The surface this binder covers is a helical stretch rich in uncharged side chains, together with a neighboring strand and nearby loops, on a deazaflavin-dependent oxidoreductase of the nitroreductase family from Actinomycetota.

The target reads: MPPWAVGTVQGVDDRLVTRLAATRTIEITTIGRRSGQSVRIEIWWFHFENRFIITGTPGRRGWLANLRAEPRMTVHALGQDLPASARLVTDRAFRRRFFTQPNAEVGWYLSQSSLDELVDTAPMIEALLTT

The binder, a nanobody, starts as: DVQLVESGGGSVQAGGSLRLSCAASGKTSSLIAMGWFRQAPGKEREGVAAGNLYTGDTYYADSVKGRFTVSLDNAENTVYLQMNSLKPEDTALYYCAAVDASLLGKRGGNPLDYWGQGTQVTVSS

Computed backbone of the complex, before any changes:
């Protein structure tokens, strides 16, 4: 397991990671790029290849713009407020594996955009849980 | 604005069948996908099936493959869920959901723009 993997490097409990991996709809709080104020939104995340992935269909996303300006965020899941940092996911091979996984919720992205368009242009970050 | 109305829920014994319908009304011309989610008591809402209104491509949860079929009537902006070989674990509130192409650049959260109110499916043993 790489040293940056969630649950083994930063003291995050493996049991918490397992419970988080079973969730889909979470909330995140980002810092508004223009306002500087906290922005809390509902969003999907996916545990895939030991990473927590947040993505969307192609196009502008306020949450991505905020995270590019200030990558620190809070993940709200399982009644907890978990500090995290966003990292852009640019590896095209990983992005293709993600969008081709056998998962009905991932199918909703494919229902709106071609696989090639998602791989090339979908907003995608990894949420790195910190302590 | 779009409204989604589900119908066809009800009670059935294990092994039985039900067919859910979801009709979209309002400004439906930019809808590109429709499908179904479900939520059992004490569980998170999960995706069941989805379809692209233009390509006809469909996607299913592993737990329902071979038993459930989504079909689309693009002319009527209606999606159906045919549920066969029903099991008690299929008991849930079933929600219709839809995607609007005109909103692709404005989404904050998940990829879905519209939700119905839900229709109850209860499968007794």
């Amino acid at each position: 397991m790489p040293p940056w993997a969630v649950g083994t490097v930063q003291g995050v409990d493996d049991r918490l990671v397992t419970r988080l991996a079973a969730t889909r709809t979470i909330e995140i709080t980002t810092i508004g790029r223009r306002s500087g104020q906290s922005v809390r939104i509902e969003i999907w995340w996916f545990h895939f290849e030991n990473r927590f992935i947040i993505t969307g269909t192609p196009g502008r996303r306020g949450w991505l713009a905020n995270l590019r300006a200030e990558p620190r965020m809070t993940v709200h899941a399982l009644g907890q407020d978990l500090p995290a940092s966003a990292r852009l996911v640019t590896d095209r091979a990983f992005r293709r594996r993600f969008f081709t996984q056998p998962n009905a919720e991932v199918g909703w992205y494919l229902s709106q955009s071609s696989l090639d368009e998602l791989v090339d242009t979908a907003p995608m970050i990894e949420a790195l849980l910190t302590t | 604005d779009v409204q989604l109305v589900e119908s066809g829920g009800g009670s059935v014994q294990a092994g039985g069948s039900l067919r859910l319908s979801c009709a979209a009304s309002g400004k439906t011309s930019s809808l590109i996908a429709m499908g179904w989610f479900r939520q059992a008591p004490g569980k998170e809402r999960e995706g069941v099936a989805a379809g692209n209104l233009y390509t006809g491509d469909t996607y299913y949860a592993d737990s329902v493959k071979g038993r459930f079929t989504v079909s689309l009537d693009n002319a009527e902006n209606t999606v159906y869920l045919q549920m066969n070989s029903l099991k008690p674990e299929d008991t849930a509130l079933y929600y219709c959901a839809a995607v609007d192409a005109s909103l692709l650049g404005k989404r904050g959260g998940n990829p879905l723009d519209y939700w119905g109110q839900g229709t109850q499916v209860t499968v007794s043993s």

Every complex here is a model, and every binding outcome is a prediction drawn from such models. Residues are numbered sequentially along each chain, without an antibody scheme. Substitutions are always in the binder, and each design is compared with the working design, the best so far.

In the starting binder, Ala33 in CDR1 rests against target Trp108 and Ser111, Ala50 in CDR2 against target Trp108, and Asn110 in CDR3 against target Trp44. Do p.Ala33Pro, p.Ala50Thr and p.Asn110Gly together undermine that fit? Yes, predicted binding falls sharply. The model finds no reliable placement for the binder, and the three substitutions cannot be judged separately.

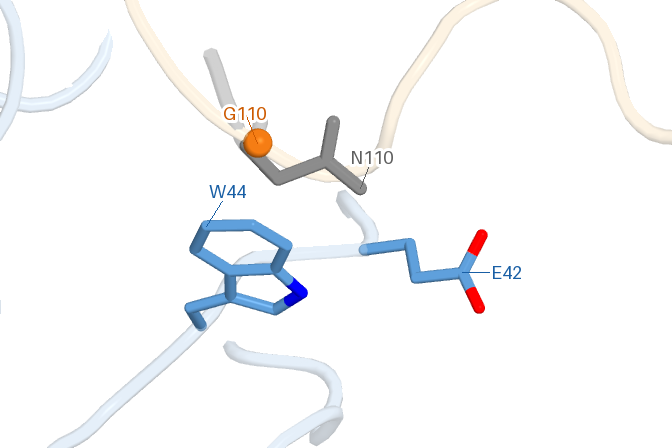
Binder p.Asn110Gly is shown near target Glu42 and Trp44, with the old side chain gray, the new one orange and target residues blue. The close-ups each come from a single predicted structure, whose polar contacts are dashed; the text counts only contacts that most of the models share.

Take p.Ala33Pro alone, replacing the methyl group that meets target Trp108 and Ser111. Does it help, hurt or do neither? It hurts predicted binding badly. Again no dependable complex emerges. Proline restricts the backbone and removes its amide hydrogen, which may distort this part of CDR1.

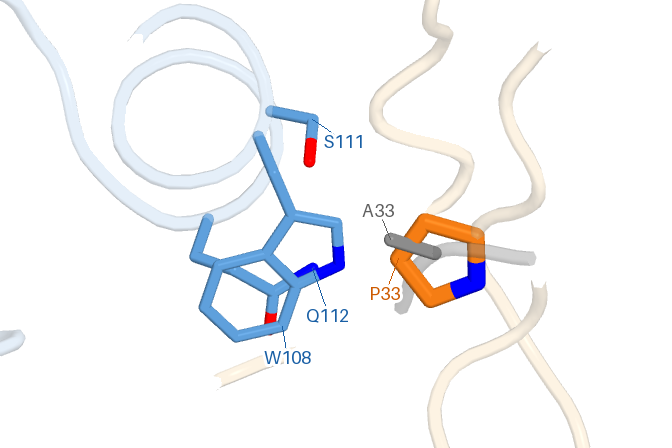
Binder p.Ala33Pro is shown with target Trp108, Ser111 and Gln112.

Binder Ile32 in CDR1 touches target Gln112, Ala50 meets target Trp108, and Tyr59 in CDR2 lies across target Gly107, Leu110 and Ser111. How does binding shift, if at all, with p.Ile32Val, p.Ala50Val and p.Tyr59Asp? The prediction shifts downward. The binder's placement is uncertain. Trading a broad ring for a short acid could be costly on this uncharged patch, though either valine might contribute.

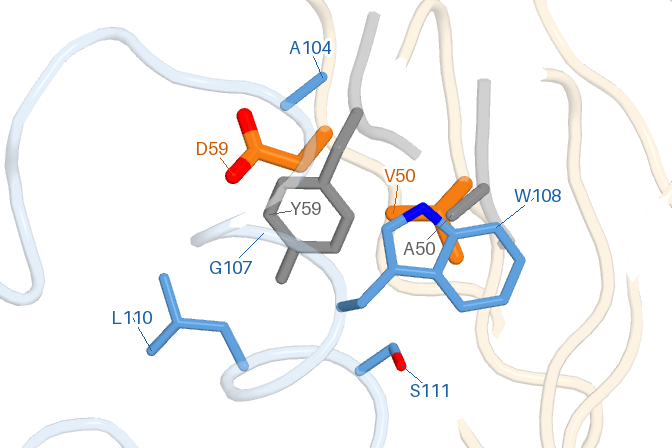
Binder p.Tyr59Asp and p.Ala50Val are shown with target Gly107, Trp108, Leu110 and Ser111.

Would p.Tyr59Phe, p.Gly105Asp and p.Arg107Lys hurt the binder's grip? Tyr59 covers the target helix, while in CDR3 Gly105 grazes target Arg60 and Arg61, and Arg107 hydrogen-bonds to target Gln112 near the like charge of Arg61. No, predicted binding holds about steady. Phe59 keeps target Gly107 and Leu110 but loses Ser111, Asp105 only brushes the arginine loop, and Lys107 preserves the hydrogen bond. The ring and donor may suffice, or opposing effects may cancel. The working design stays unchanged.

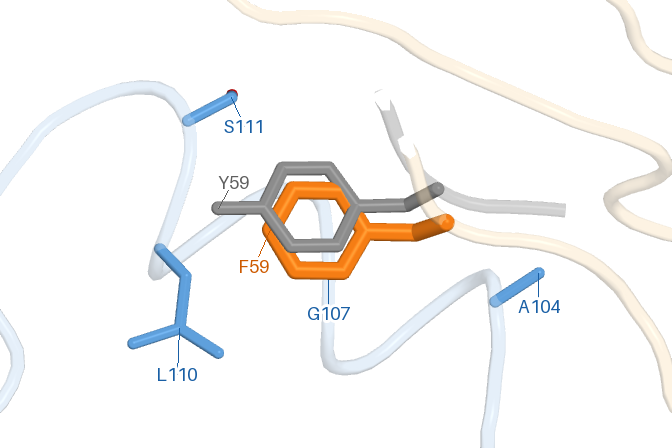
Binder p.Tyr59Phe is shown with target Ala104, Gly107, Leu110 and Ser111.

Binder Met34 in CDR1 skims target Trp108, Asn52 in CDR2 touches target Ser111 and hydrogen-bonds to its backbone, and Ala97 in CDR3 leans on target Trp108. Do p.Met34Ile, p.Asn52Gly and p.Ala97Gly undermine this arrangement? Yes, severely, by prediction. No convincing complex forms. The glycines remove a hydrogen-bonding group and a packing surface, plausible costs that this combination cannot separate.

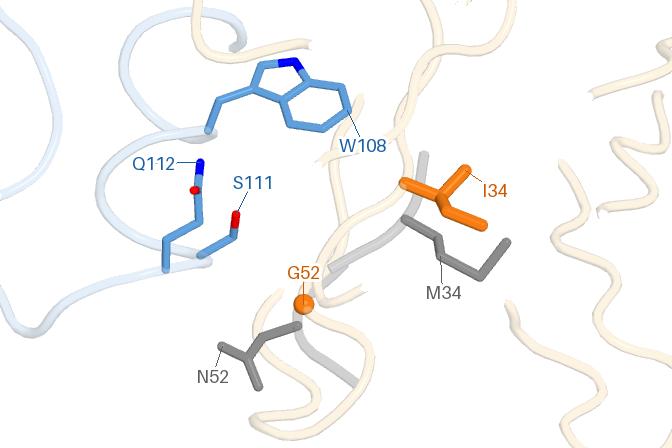
Binder p.Asn52Gly and p.Met34Ile are shown with target Trp108, Ser111 and Gln112.

How would you rate p.Ile32Val with p.Ala33Pro, where the old residues meet target Gln112, Trp108 and Ser111? The pair hurts predicted binding heavily. The binder has no settled position. Proline alone already produces a large loss, so we learn little about the valine.

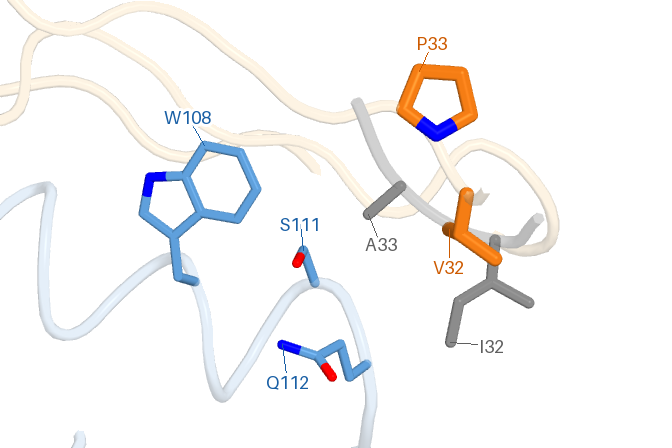
Binder p.Ala33Pro and p.Ile32Val are shown with target Trp108, Ser111 and Gln112.

Now p.Ile32Ser and p.Ala33Trp alter those same contacts, and p.Asn110Ser alters the one with target Trp44. Can you tell how binding shifts? It is predicted to drop steeply. The model offers no trustworthy contacts. Tryptophan may crowd a space that fits alanine, although both serines also give up packing surface.

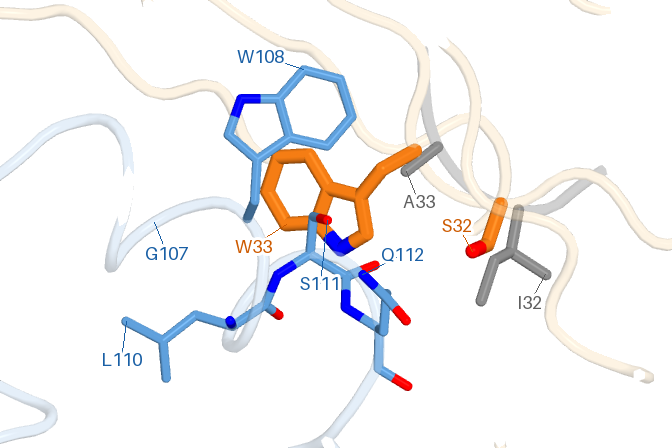
Binder p.Ala33Trp and p.Ile32Ser are laid onto the earlier pose beside target Trp108, Ser111 and Gln112.

Binder Gly35 in CDR1 lightly touches target Trp108, Asn52 bonds to the backbone of target Ser111, and Leu112 in CDR3 contacts target Trp44 and Trp108. Would p.Gly35Pro, p.Asn52Asp and p.Leu112Arg hurt the grip? Yes, it is expected to weaken greatly. No reliable pose remains. Aspartate cannot donate asparagine's side-chain hydrogen bond, arginine brings charge between aromatic rings, and proline constrains the backbone; any could matter.

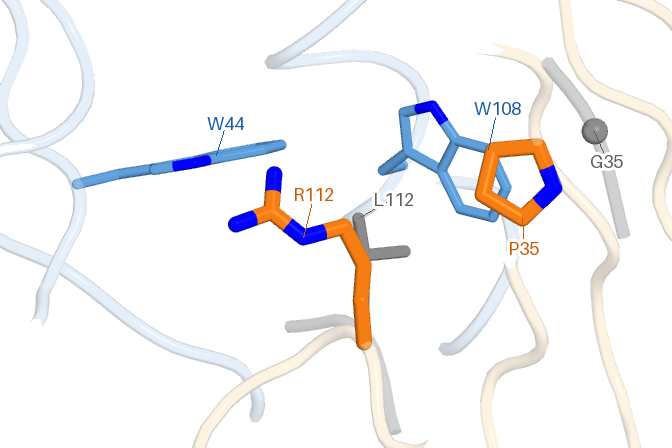
Binder p.Leu112Arg and p.Gly35Pro are laid onto the earlier pose beside target Trp44 and Trp108.

Do p.Tyr59Asp and p.Arg107Gly undermine the working design, whose tyrosine covers the target helix and whose arginine bonds to target Gln112? Yes, the predicted loss is large. The complex is again uncertain. Both designs with Asp59 fare poorly, which casts suspicion on losing the ring, though neither isolates it.

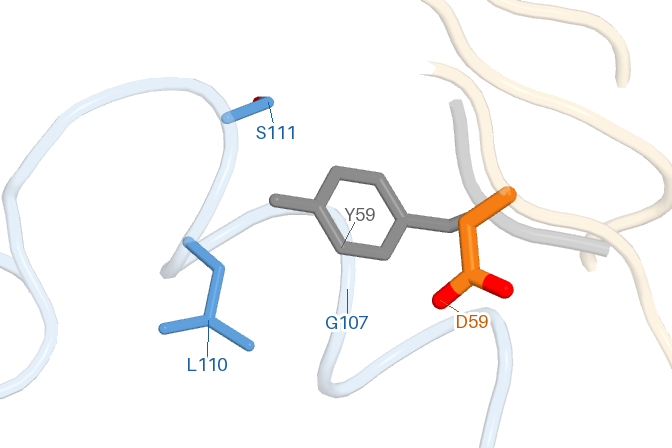
Binder p.Tyr59Asp is laid onto the earlier pose beside target Gly107, Leu110 and Ser111.

In CDR3, Leu104 makes a backbone hydrogen bond to target Arg61, Arg107 bonds to target Gln112, and Leu112 meets both target tryptophans. Do p.Leu104Arg, p.Arg107Pro and p.Leu112Gly help, hurt or do neither? They help predicted binding, and this becomes the working design. Arg104 grazes target Pro58, Arg61 and Ser113, Pro107 has no persistent contact, and Gly112 only skims target Trp108. Binder Glu44, in the framework, gains a hydrogen bond to the backbone of target Thr25, while binder Pro111 loses target Tyr109. These contacts hardly explain the gain. Reshaping the loop or relieving repulsion at position 107 might, but no single substitution earns the credit.

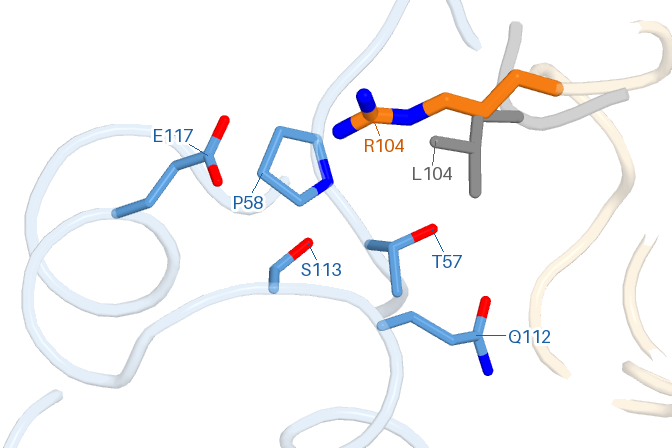
Binder p.Leu104Arg is shown with target Pro58, Gln112, Ser113 and Glu117.

Binder Arg104 now brushes target Pro58, Arg61 and Ser113, and its CDR3 neighbor Gly108 brushes target Trp63. Which way, if any, does binding move with p.Arg104Ala and p.Gly108Ile? The prediction moves down. Ala104 retains just a slight touch on target Arg61, and Ile108 has no lasting contact. The loop may miss arginine's reach, glycine's flexibility or both.

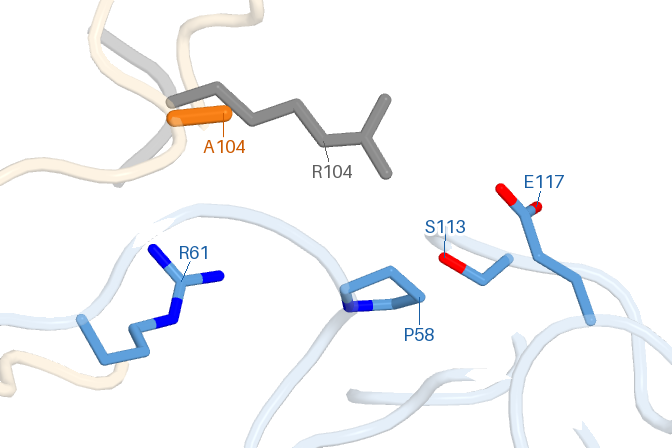
Binder p.Arg104Ala is shown with target Pro58, Arg61, Ser113 and Glu117.

Would p.Ser102Ala and p.Gly105Asp hurt the grip, given that Ser102 in CDR3 has no regular target contact and Gly105 grazes target Arg60 and Arg61? No, predicted binding improves, and both enter the working design. Ala102 stays clear of the target, and Asp105 lightly touches target Arg60. An acid plausibly suits this positive loop, but it is not tested alone, and its earlier combination was neutral.

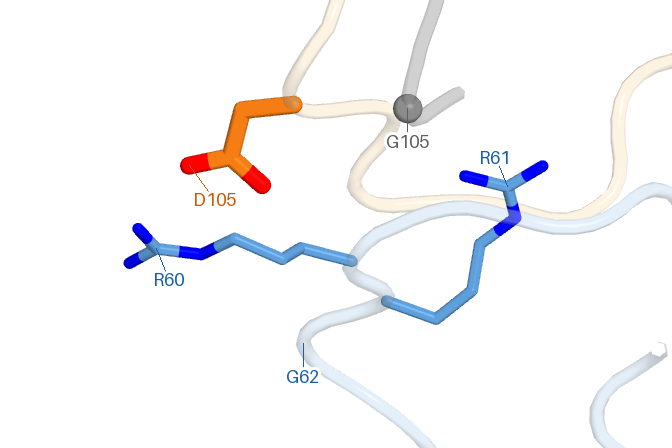
Binder p.Gly105Asp is shown with target Arg60, Arg61 and Gly62.

With CDR3 remodeled, binder Ala33 rests on target Ser111. Does p.Ala33Pro undermine this working design? Yes, predicted binding drops a long way. Pro33 holds no steady contact. Binder Met34 picks up target Trp108 and Ser111, and Asn52 bonds to the backbone of target Leu110, but Tyr59 loses its own bond to that backbone and Ile32 loses target Gln112. Proline appears to disturb how its neighbors sit on the helix.

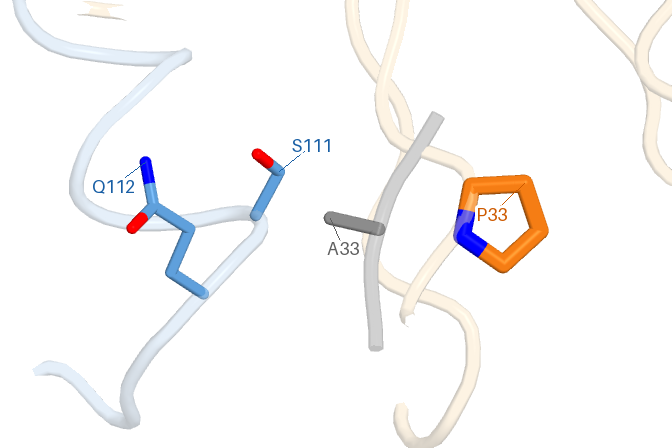
Binder p.Ala33Pro is shown with target Ser111 and Gln112.

Binder Gly109 in CDR3 skims target Glu42, Ile43 and Trp44. How would you rate p.Gly109Asn? It hurts predicted binding. Yet Asn109 nestles against target Ile43, Trp44 and Thr55 and hydrogen-bonds to the backbones of the last two. The added contacts do not explain the loss; perhaps fitting a side chain here strains the loop or costs too much in displaced water.

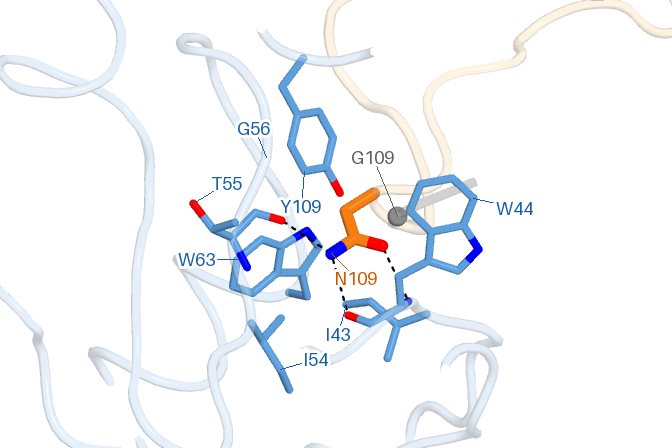
Binder p.Gly109Asn is shown with target Ile43, Trp44, Thr55 and Trp63.

Binder Tyr59 covers target Gly107, Leu110 and Ser111, with a hydrogen bond to the Leu110 backbone. What shift, if any, comes with p.Tyr59Arg? A large downward one is predicted. The model cannot place the binder reliably. A flexible, charged chain is probably a poor replacement for a flat ring here.

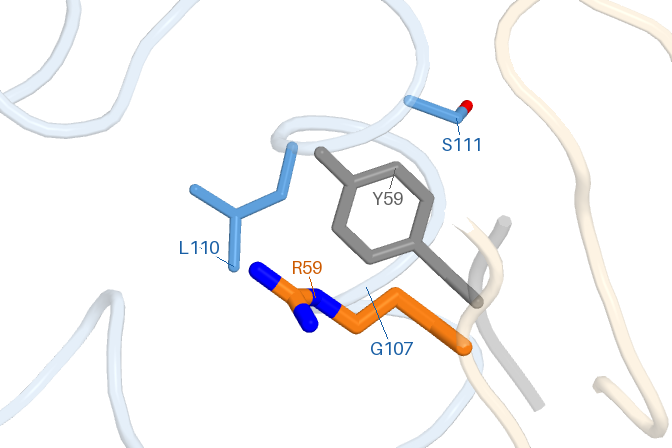
Binder p.Tyr59Arg is shown with target Gly107, Leu110 and Ser111.

Would p.Ala97Pro hurt the grip, where alanine leans on target Trp108? No, binding is expected to stay about the same. Pro97 keeps that contact, and binder Asn110 gains a hydrogen bond to target Tyr109. This position seems to accommodate a compact ring, but the working design keeps alanine.

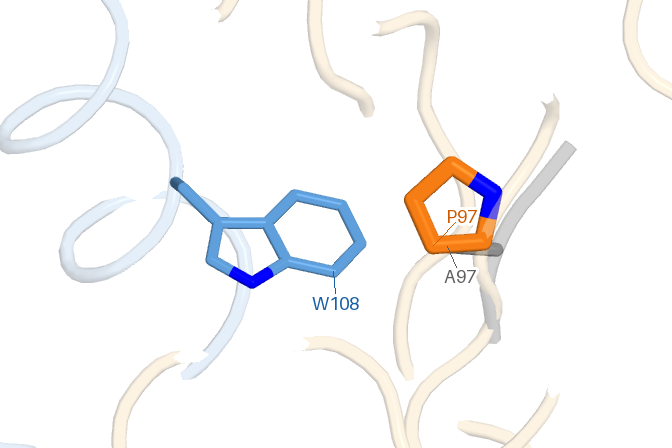
Binder p.Ala97Pro is shown with target Trp108.

Binder Ala50 also rests on target Trp108. Does p.Ala50Thr undermine what the working design does well? No, it builds on it, improving predicted binding, and is carried forward. Thr50 keeps the tryptophan contact and hydrogen-bonds to target Ser111, as does the backbone of binder Gly51. Binder Ala33 regains target Trp108 and Arg104 bonds to the backbone of target Pro58, though Tyr59 loses its hydrogen bond. Threonine likely suits this spot by offering both a methyl and a hydroxyl. Its earlier poor showing came alongside Pro33, which is damaging alone.

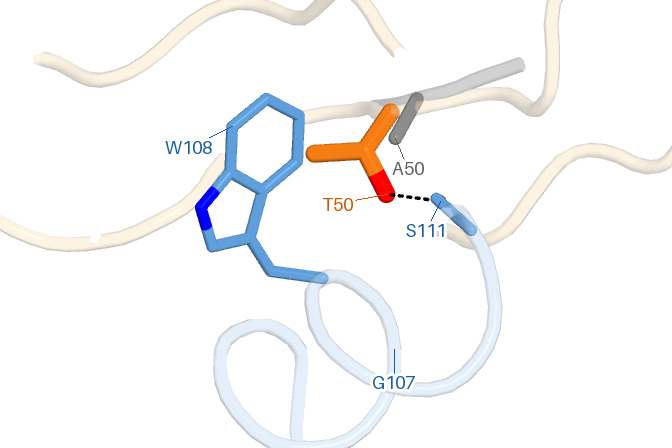
Binder p.Ala50Thr is shown with target Gly107, Trp108 and Ser111.

With Thr50 in place, binder Tyr59 still lies across target Gly107, Leu110 and Ser111. Does p.Tyr59Arg help, hurt or do neither? It hurts predicted binding greatly. Arg59 reaches target Gly107 and Leu110 but misses Ser111, and the hydrogen bonds from binder Gly51 to target Ser111 and binder Glu44 to the target Thr25 side chain disappear. Since the tyrosine has no hydrogen bond to lose here, its ring is probably what matters.

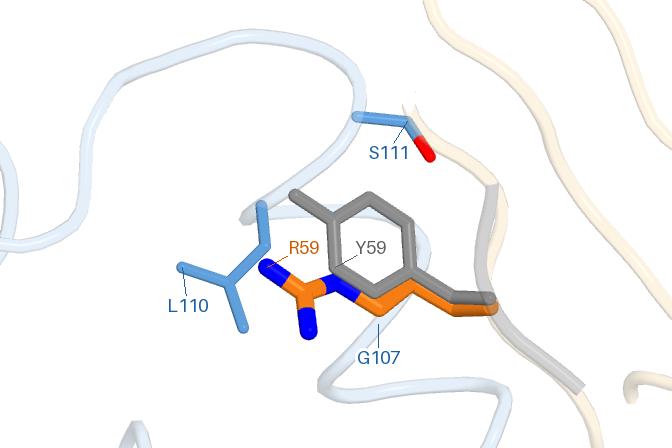
Binder p.Tyr59Arg is shown with target Gly107, Leu110 and Ser111.

The best design overall carries p.Ala50Thr, p.Ser102Ala, p.Leu104Arg, p.Gly105Asp, p.Arg107Pro and p.Leu112Gly. It is predicted to bind far better than the start, with a confidently modeled interface.

Its sequence is: DVQLVESGGGSVQAGGSLRLSCAASGKTSSLIAMGWFRQAPGKEREGVATGNLYTGDTYYADSVKGRFTVSLDNAENTVYLQMNSLKPEDTALYYCAAVDAALRDKPGGNPGDYWGQGTQVTVSS

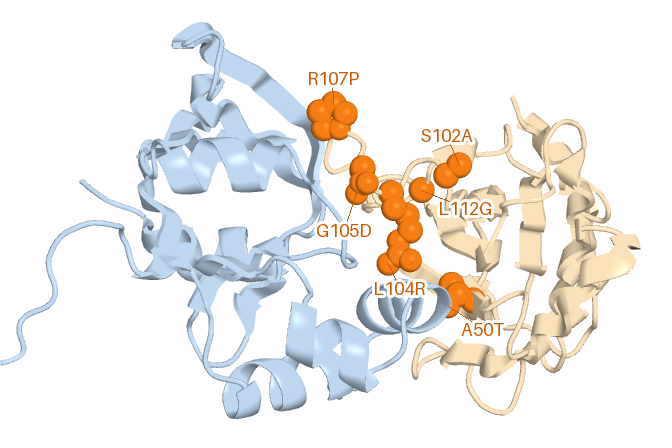
The whole final complex shows the target in pale blue and the binder in pale orange, with side chains that differ from the start as orange spheres.

What, then, does this target want? The predictions favor a close, largely nonpolar fit around target Trp108, supplied by binder Ala33, Phe37, Thr50, Ala97 and Val99, with Phe37 and Pro111 covering target Trp44 and Ile32 meeting target Gln112. They favor hydrogen bonds to target Ser111 from binder Thr50, Gly51 and Asn52, and an aromatic ring at binder position 59.

At the edges, the best model uses polar partners. Binder Glu44 bonds to target Arg24 and Thr25, and the Gly47 backbone to target Glu105. Binder Arg104 bonds to target Pro58 and Arg61, and Asp105 forms a salt bridge with target Arg60, although these two substitutions are only tested in combinations.

The predictions argue against proline at binder position 33, arginine at 59 and asparagine in place of Gly109. Less certainly, they discourage bulk at 33, aspartate at 59 and giving up Asn52. Here, extra contacts alone do not guarantee better predicted binding.